This site mixes aromatic rings with charged side chains and exposed backbone, so a binder must cover greasy surface without leaving polar groups unpartnered. The target is a DUF771 domain-containing protein from Lactobacillaceae, and the binder is a 66-residue helical miniprotein. All structures and outcomes here are computed rather than measured, and real binding may differ.

Target: MPRTKLQNQLEFPKVPEFVRPDLYGITWGLSEVSKMVKRDTKFVSKYVLKPNRRVLDVKYGGPVKFPAASNDEKSNAPYKIQAREIAFWIDQNWSKIQGKGWD

Starting binder: MSREEKMEMTLEIIERSAEMIEGAIVLARETESSEDRRRYIRLMRLSARNIADNLERLERLERAGQ

Predicted complex (target, then binder):
């Protein structure tokens, strides 16, 4: 029987211990990610986090707790993001995230 | 952002990618796990590609200021 664990898995990578030790145990919101990439929070939400939800969402083993959305109630739950893990991912995907208009 | 700010951000990415390669080399030397060693080698390869991509960006930014 072939191992199915490897098929169709978009797993968030293990972050080596030496990466960004300054961020151990730190939780970020959108504002901190915004400061890192020097783009506003709308950019971060729409073009960095949401398009990559399949790998980034805590539901799939990633570092981002996405807020719930509801038409019937105020949604003010913030993003809760493991800082070290998202910073690593952003660095490894920088060119894809920034797009052509930045250049 | 200004061209100077974009250049500084690009340099920071290159710097952090180089640090990732350096650290991954240390871990690859230390580990007895073939699986982990392959993971560290892949990290080195990806970080090197990131450096190359961002060096090209740095060159484009430099030309834009001429």

Each variant is built on and compared with the reference, the best design so far. Substituted residues are the binder's, and the partners they touch are the target's.

Q: In helix 1, Gly23 grazes Phe18. In helix 2, Arg57 rests on Trp102 and salt-bridges Asp103. After Gly23Glu and Arg57Glu, is predicted binding more or less avid?

A: Less avid, it seems, and no reliable pose emerges. Glu57 would probably repel Asp103, though Glu23 may also contribute.

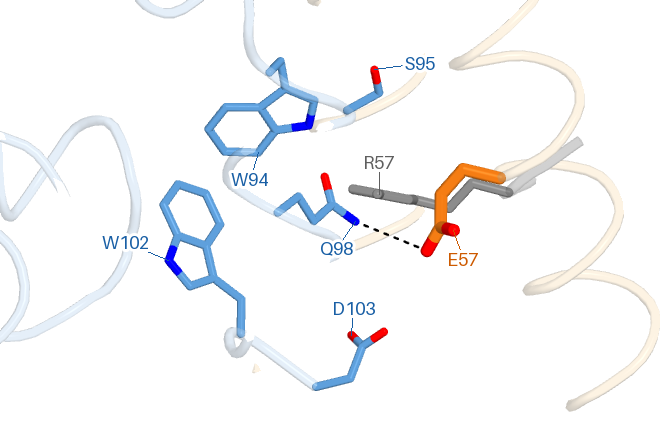
Arg57Glu near Trp102 and Asp103, with the old side chain gray, the new one orange and target residues blue. Only one of the repeated predictions is pictured each time, with dashes for its possible hydrogen bonds; the description keeps to bonds found in a majority of the models.

Q: Lys6 (helix 1) lies against Trp102 and hydrogen-bonds to its backbone, while Asn50 (helix 2) bonds to Asp91's backbone. Does Lys6Val with Asn50His improve predicted binding?

A: No, it is a regression, with uncertain placement. Either substitution could cost a backbone hydrogen bond.

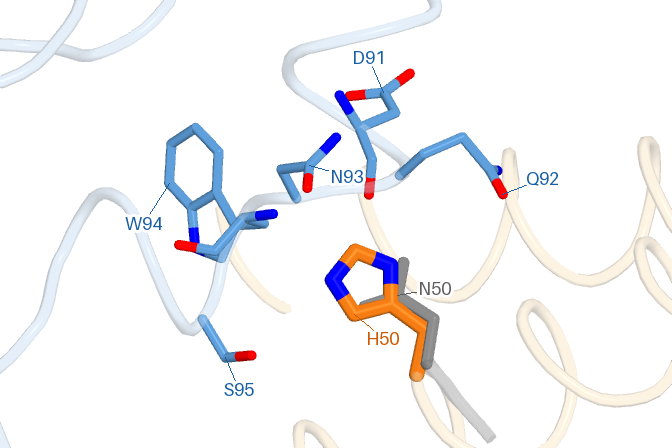
Asn50His near target Asp91 and Gln92.

Q: Ile13 (helix 1) touches Trp94, and Leu43 (helix 2) touches Pro16 and Phe88. What do Ile13Glu and Leu43Gln do to predicted affinity?

A: They lower it sharply, leaving no credible pose. A carboxylate against Trp94 is a plausible cause, since burying charge is costly.

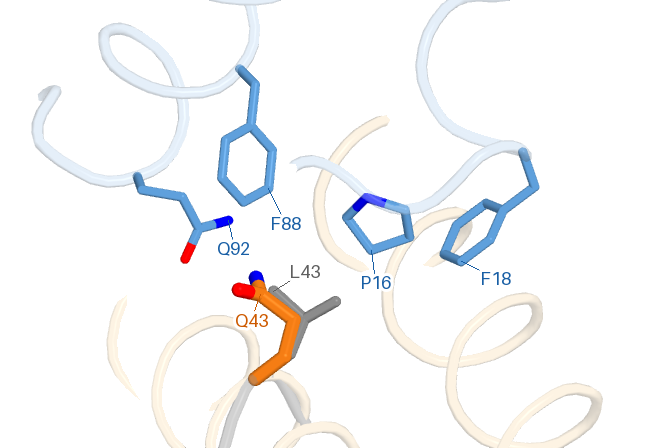
Leu43Gln overlaid on the reference pose, near target Pro16 and Phe88.

Q: Ile13 meets Trp94, and Arg39 (helix 2) sits near the like-charged Lys14. Do Ile13Ser and Arg39Gln leave modelled binding intact?

A: Yes, essentially untouched, so the reference stays. Ser13 still meets Trp94, Gln39 has no steady partner, and binder Arg57 gains a bond to Ser95's backbone. A small neutral residue seems tolerable at 13.

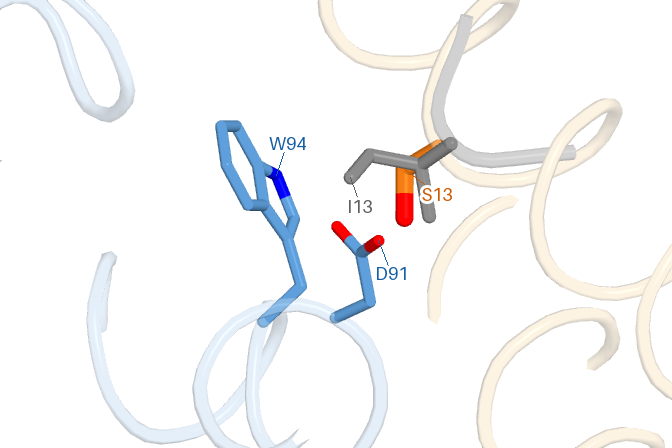
Ile13Ser near target Asp91 and Trp94.

Q: Arg16 (helix 1) salt-bridges Asp91 near the target's Arg20, and Leu43 covers Pro16 and Phe88. Should Arg16Ala with Leu43Lys be avoided?

A: Yes, predicted binding drops steeply and the pose is unresolved. Losing a salt bridge and putting charge on a nonpolar patch could both hurt.

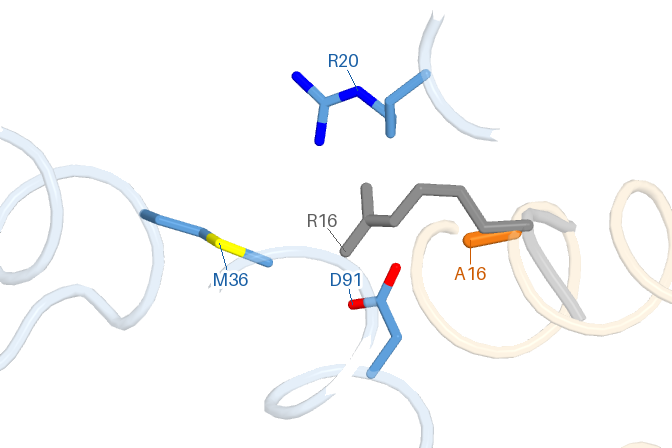
Arg16Ala overlaid on the reference pose, near target Arg20 and Asp91.

Q: Arg39 neighbors Lys14, and Leu43 contacts Pro16 and Phe88. After Arg39Ile and Leu43Phe, is modelled binding more or less avid?

A: Less avid, with no dependable placement. Added hydrophobicity apparently does not suffice, and the ring may fit poorly.

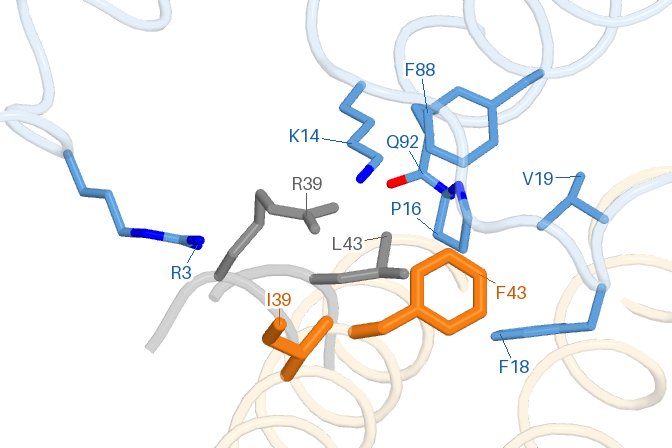
Arg39Ile and Leu43Phe near target Lys14, Pro16 and Phe88.

Q: Arg16 pairs with Asp91, and Arg57 with Asp103. Does Arg16Asn with Arg57Phe improve predicted binding?

A: No, it regresses, and the complex is uncertain. Neither replacement can form a salt bridge, which likely explains the loss.

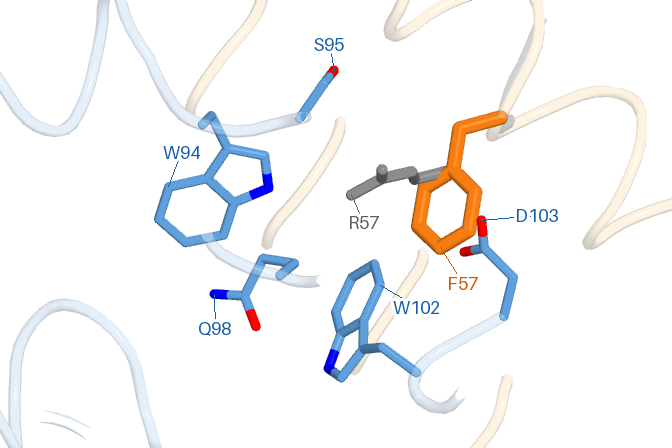
Arg57Phe overlaid on the reference pose, near target Trp102 and Asp103.

Q: Lys6 holds Trp102, and Arg16 holds Asp91. What do Lys6Asn and Arg16Ala do to computed affinity?

A: They lower it greatly, and no trustworthy pose remains. Every variant lacking Arg16 fares worse, suggesting its salt bridge matters, although it is never changed alone.

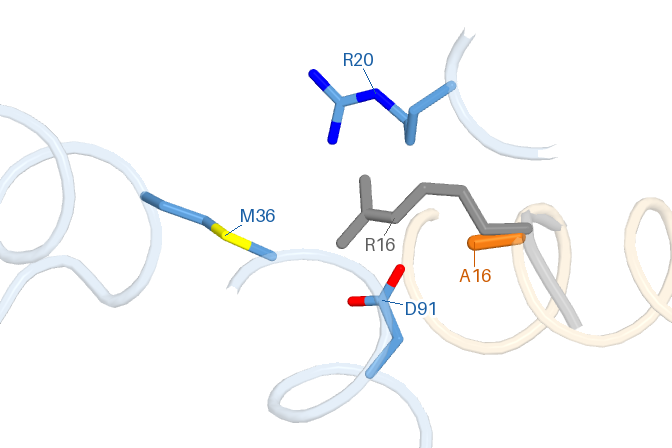
Arg16Ala overlaid on the reference pose, near target Met36 and Asp91.

Q: Ile13 rests on Trp94, while Ala24 (helix 1) scarcely reaches Phe18. Do Ile13Val and Ala24Leu leave predicted binding intact?

A: Yes, and they improve it, making this the reference. Val13 retains Trp94, while Leu24 covers Pro16 and Phe18, plausibly burying more nonpolar surface. The binder's Met20 also reaches Val19, and its Arg39 and Arg57 bond to the backbones of Lys14 and Ser95, respectively.

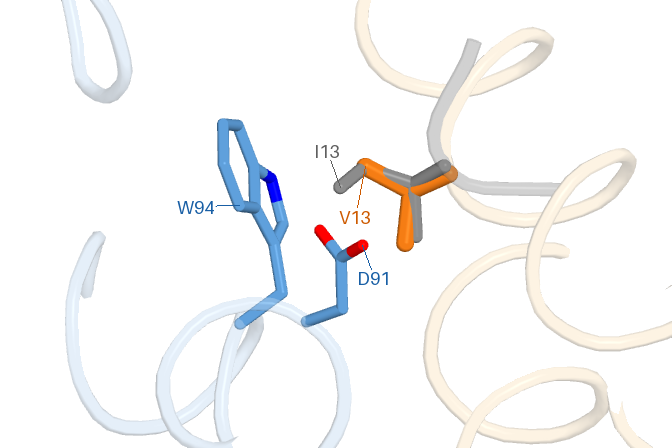
Ile13Val near target Asp91 and Trp94.

Q: Lys6 bonds to Trp102, and Val13 touches Trp94. Should Lys6Pro with Val13Leu be avoided?

A: Yes, predicted binding drops. Leu13 adds Asp91 and other contacts form at Gln92 and Ser95, but Pro6 has no lasting partner, and binder Met1 and Met9 release Trp102. Proline may disturb the start of helix 1.

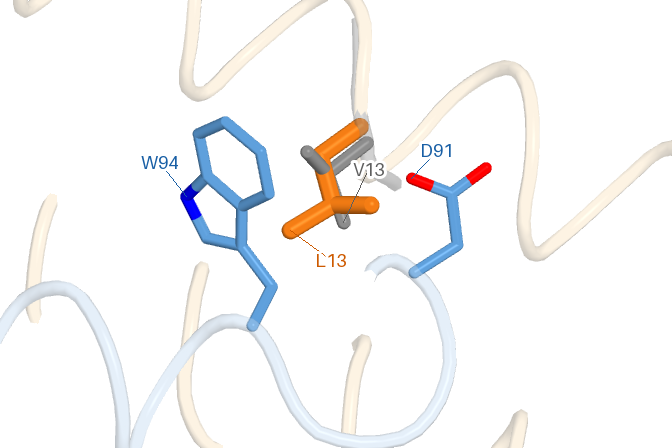
Val13Leu near target Asp91 and Trp94.

Q: Glu19 (helix 1) brushes Phe18, and Leu24 covers Pro16 and Phe18. After Glu19Asp and Leu24Tyr, is predicted binding more or less avid?

A: Much less avid, without a convincing pose. Tyrosine may be too bulky here, and aspartate favors helices less than glutamate does.

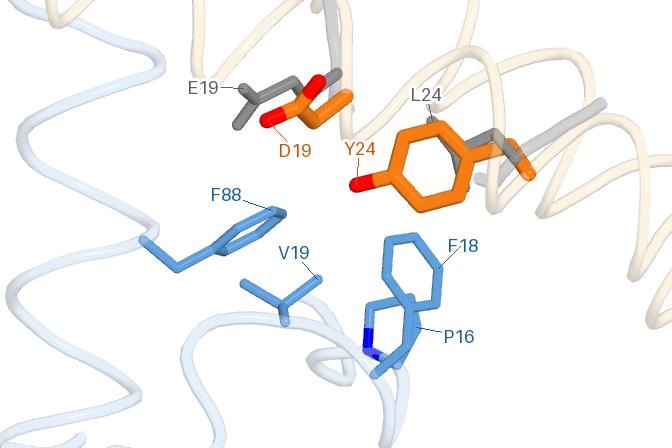
Glu19Asp and Leu24Tyr near target Pro16 and Phe18.

Q: Met9 (helix 1) spans Lys38, Trp94 and Trp102, while Leu43 meets Pro16 and Phe88. Does Met9Ile with Leu43Gly improve modelled binding?

A: No, it is a step back. Ile9 misses Trp94, Gly43 only skims Gln92, and binder Arg39 loses its bond to Lys14. Reduced packing is the likely cost.

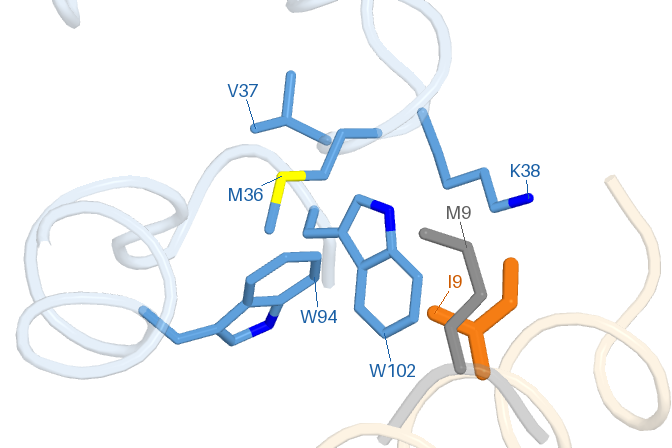
Met9Ile near target Lys38, Trp94 and Trp102.

Q: Met9 touches Lys38 and both tryptophans, and Val13 touches Trp94. What do Met9Gln and Val13Phe do to predicted affinity?

A: They lower it. Gln9 bonds to Val37's backbone, Phe13 adds Asp91, and binder Glu12 salt-bridges Lys38. However, binder residues 1 and 9 both leave Trp102, which may outweigh those gains.

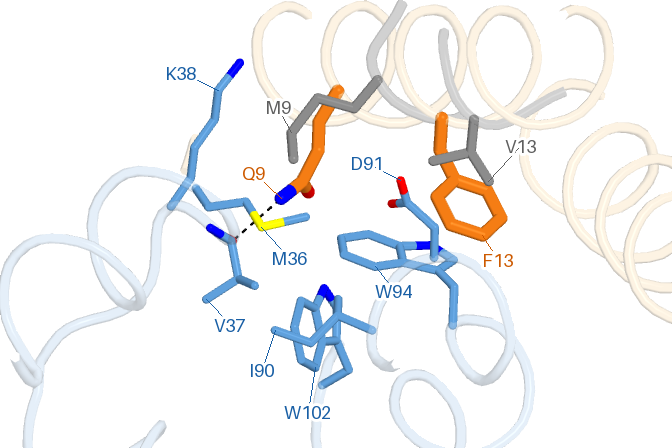
Met9Gln and Val13Phe near target Val37, Trp94 and Trp102.

Q: Met20 (helix 1) lies on Phe18, Val19 and Phe88, and Leu43 on Pro16 and Phe88. Do Met20Tyr and Leu43Gln leave predicted binding intact?

A: Yes, and they strengthen it, so both enter the reference. Tyr20 contacts Val19 and Phe88 and hydrogen-bonds to Asp91. Gln43 keeps Pro16 and bonds to Lys14's backbone. Each seems to combine packing with a satisfied polar group, which points to Glu13 as the earlier problem in Ile13Glu with Leu43Gln.

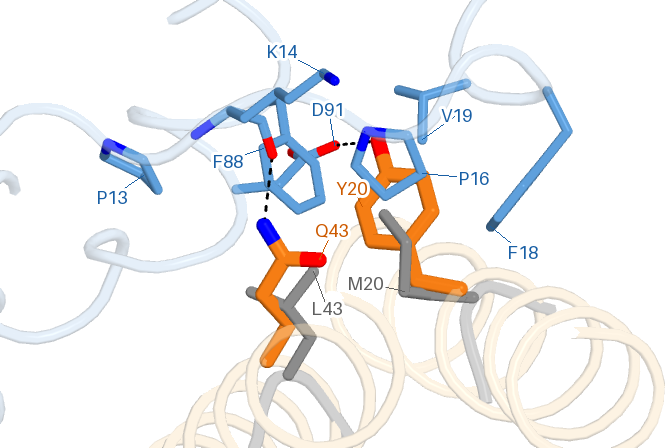
Met20Tyr and Leu43Gln near target Lys14, Phe88 and Asp91.

Q: Met9 contacts Val37, Lys38 and both tryptophans, while Tyr20 bonds to Asp91. Should Met9Arg with Tyr20Met be avoided?

A: Yes, predicted binding falls heavily. Arg9 bonds to Val37's backbone, but Met20 cannot keep the Asp91 bond. Binder Met1 lets go of Lys38 and Trp102, and Lys6 loses its backbone bond. Positive charge beside Lys38 may unsettle this end.

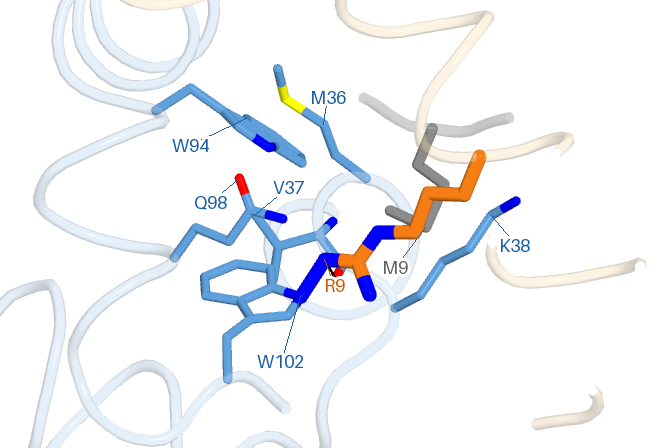
Met9Arg near target Val37, Lys38 and Trp102.

Q: Gly23 hardly meets Phe18, and Gln43 touches Pro16 and bonds to Lys14. After Gly23Trp and Gln43Ile, is modelled binding more or less avid?

A: Less avid, it seems. Trp23 settles on Phe18, and Ile43 on Pro16 and Phe88, but the backbone bond disappears. The extra nonpolar contact apparently fails to compensate.

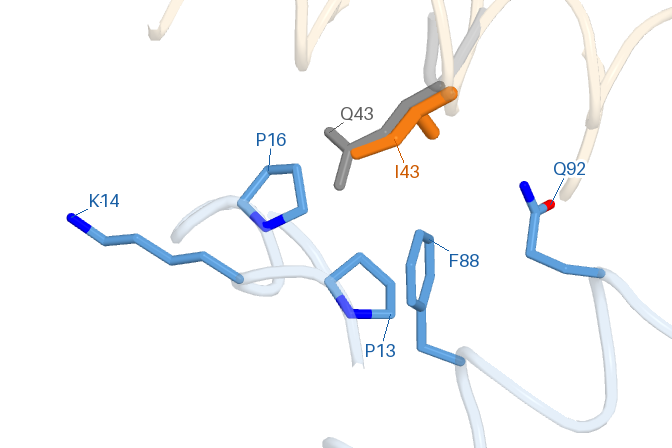
Gln43Ile near target Lys14, Pro16 and Phe88.

Q: Thr10 (helix 1) just reaches Trp102, and Asp53 (helix 2) rests on Ser95. Does Thr10Arg with Asp53Phe improve predicted binding?

A: Yes, and the pair is carried forward. Arg10 salt-bridges Asp103, Phe53 covers Trp94, Ser95 and Gln98, and binder Asn50 adds backbone bonds to Gln92 and Trp94. Better charge matching and ring burial probably outweigh the Val37 and Trp94 contacts that binder Met9 loses.

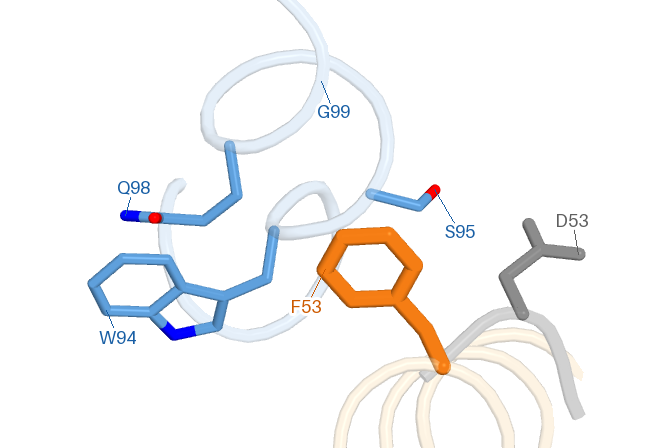
Asp53Phe near target Trp94, Ser95 and Gln98.

Q: Gly23 sits at the edge of Phe18, and Asn50 bonds to the backbones of Asp91, Gln92 and Trp94. What do Gly23Met and Asn50Lys do to predicted affinity?

A: They lower it severely, and the pose becomes unreliable. Lysine probably cannot reproduce the compact amide's bonds, though Met23 may share the blame.

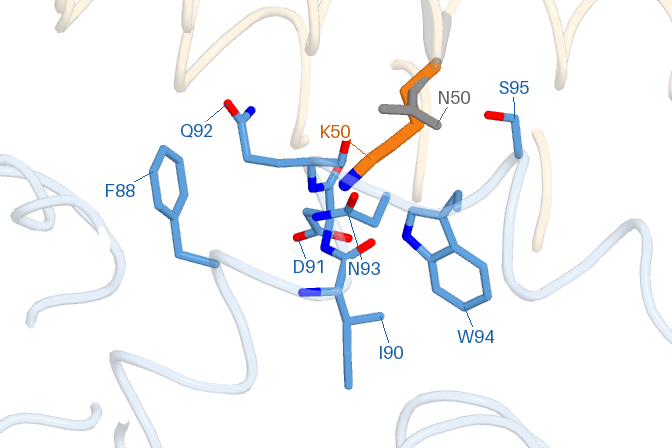
Asn50Lys overlaid on the reference pose, near target Asp91, Gln92 and Trp94.

The best design carries Thr10Arg, Ile13Val, Met20Tyr, Ala24Leu, Leu43Gln and Asp53Phe. It is predicted to bind far better than the start, with a confidently modelled interface.

Final binder: MSREEKMEMRLEVIERSAEYIEGLIVLARETESSEDRRRYIRQMRLSARNIAFNLERLERLERAGQ

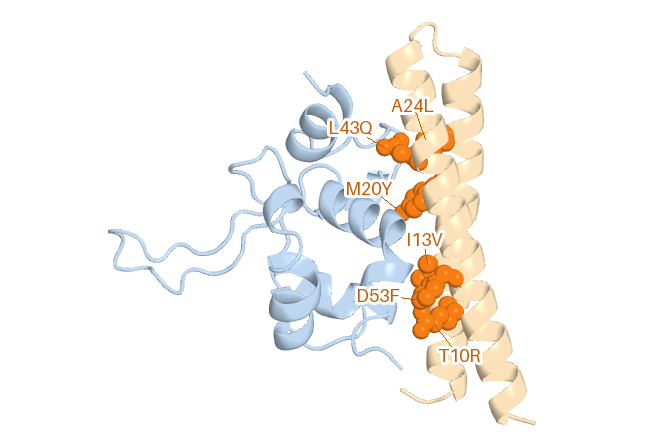
The final complex, with the target pale blue, the binder pale orange and changed side chains as orange spheres.

Since substitutions come in pairs, individual roles remain inferences. The predictions favor nonpolar cover of the target's rings: binder Met1 and Met9 on Trp102, a compact Val13 and an aromatic Phe53 on Trp94, and Leu24 and Leu27 around Phe18. Binder Tyr20 suits the boundary between Phe88 and Asp91. They also favor arginines at binder positions 10 and 57 for Asp103 and at 16 for Asp91, with amides at 43 and 50 to bond the target's backbone.

They disfavor acid at binder positions 13 and 57, positive charge at 9, 43 and 50, and large rings at 13, 24 and 43. Lys6 and Gly23 are best kept, as every variant replacing either is predicted to bind less well.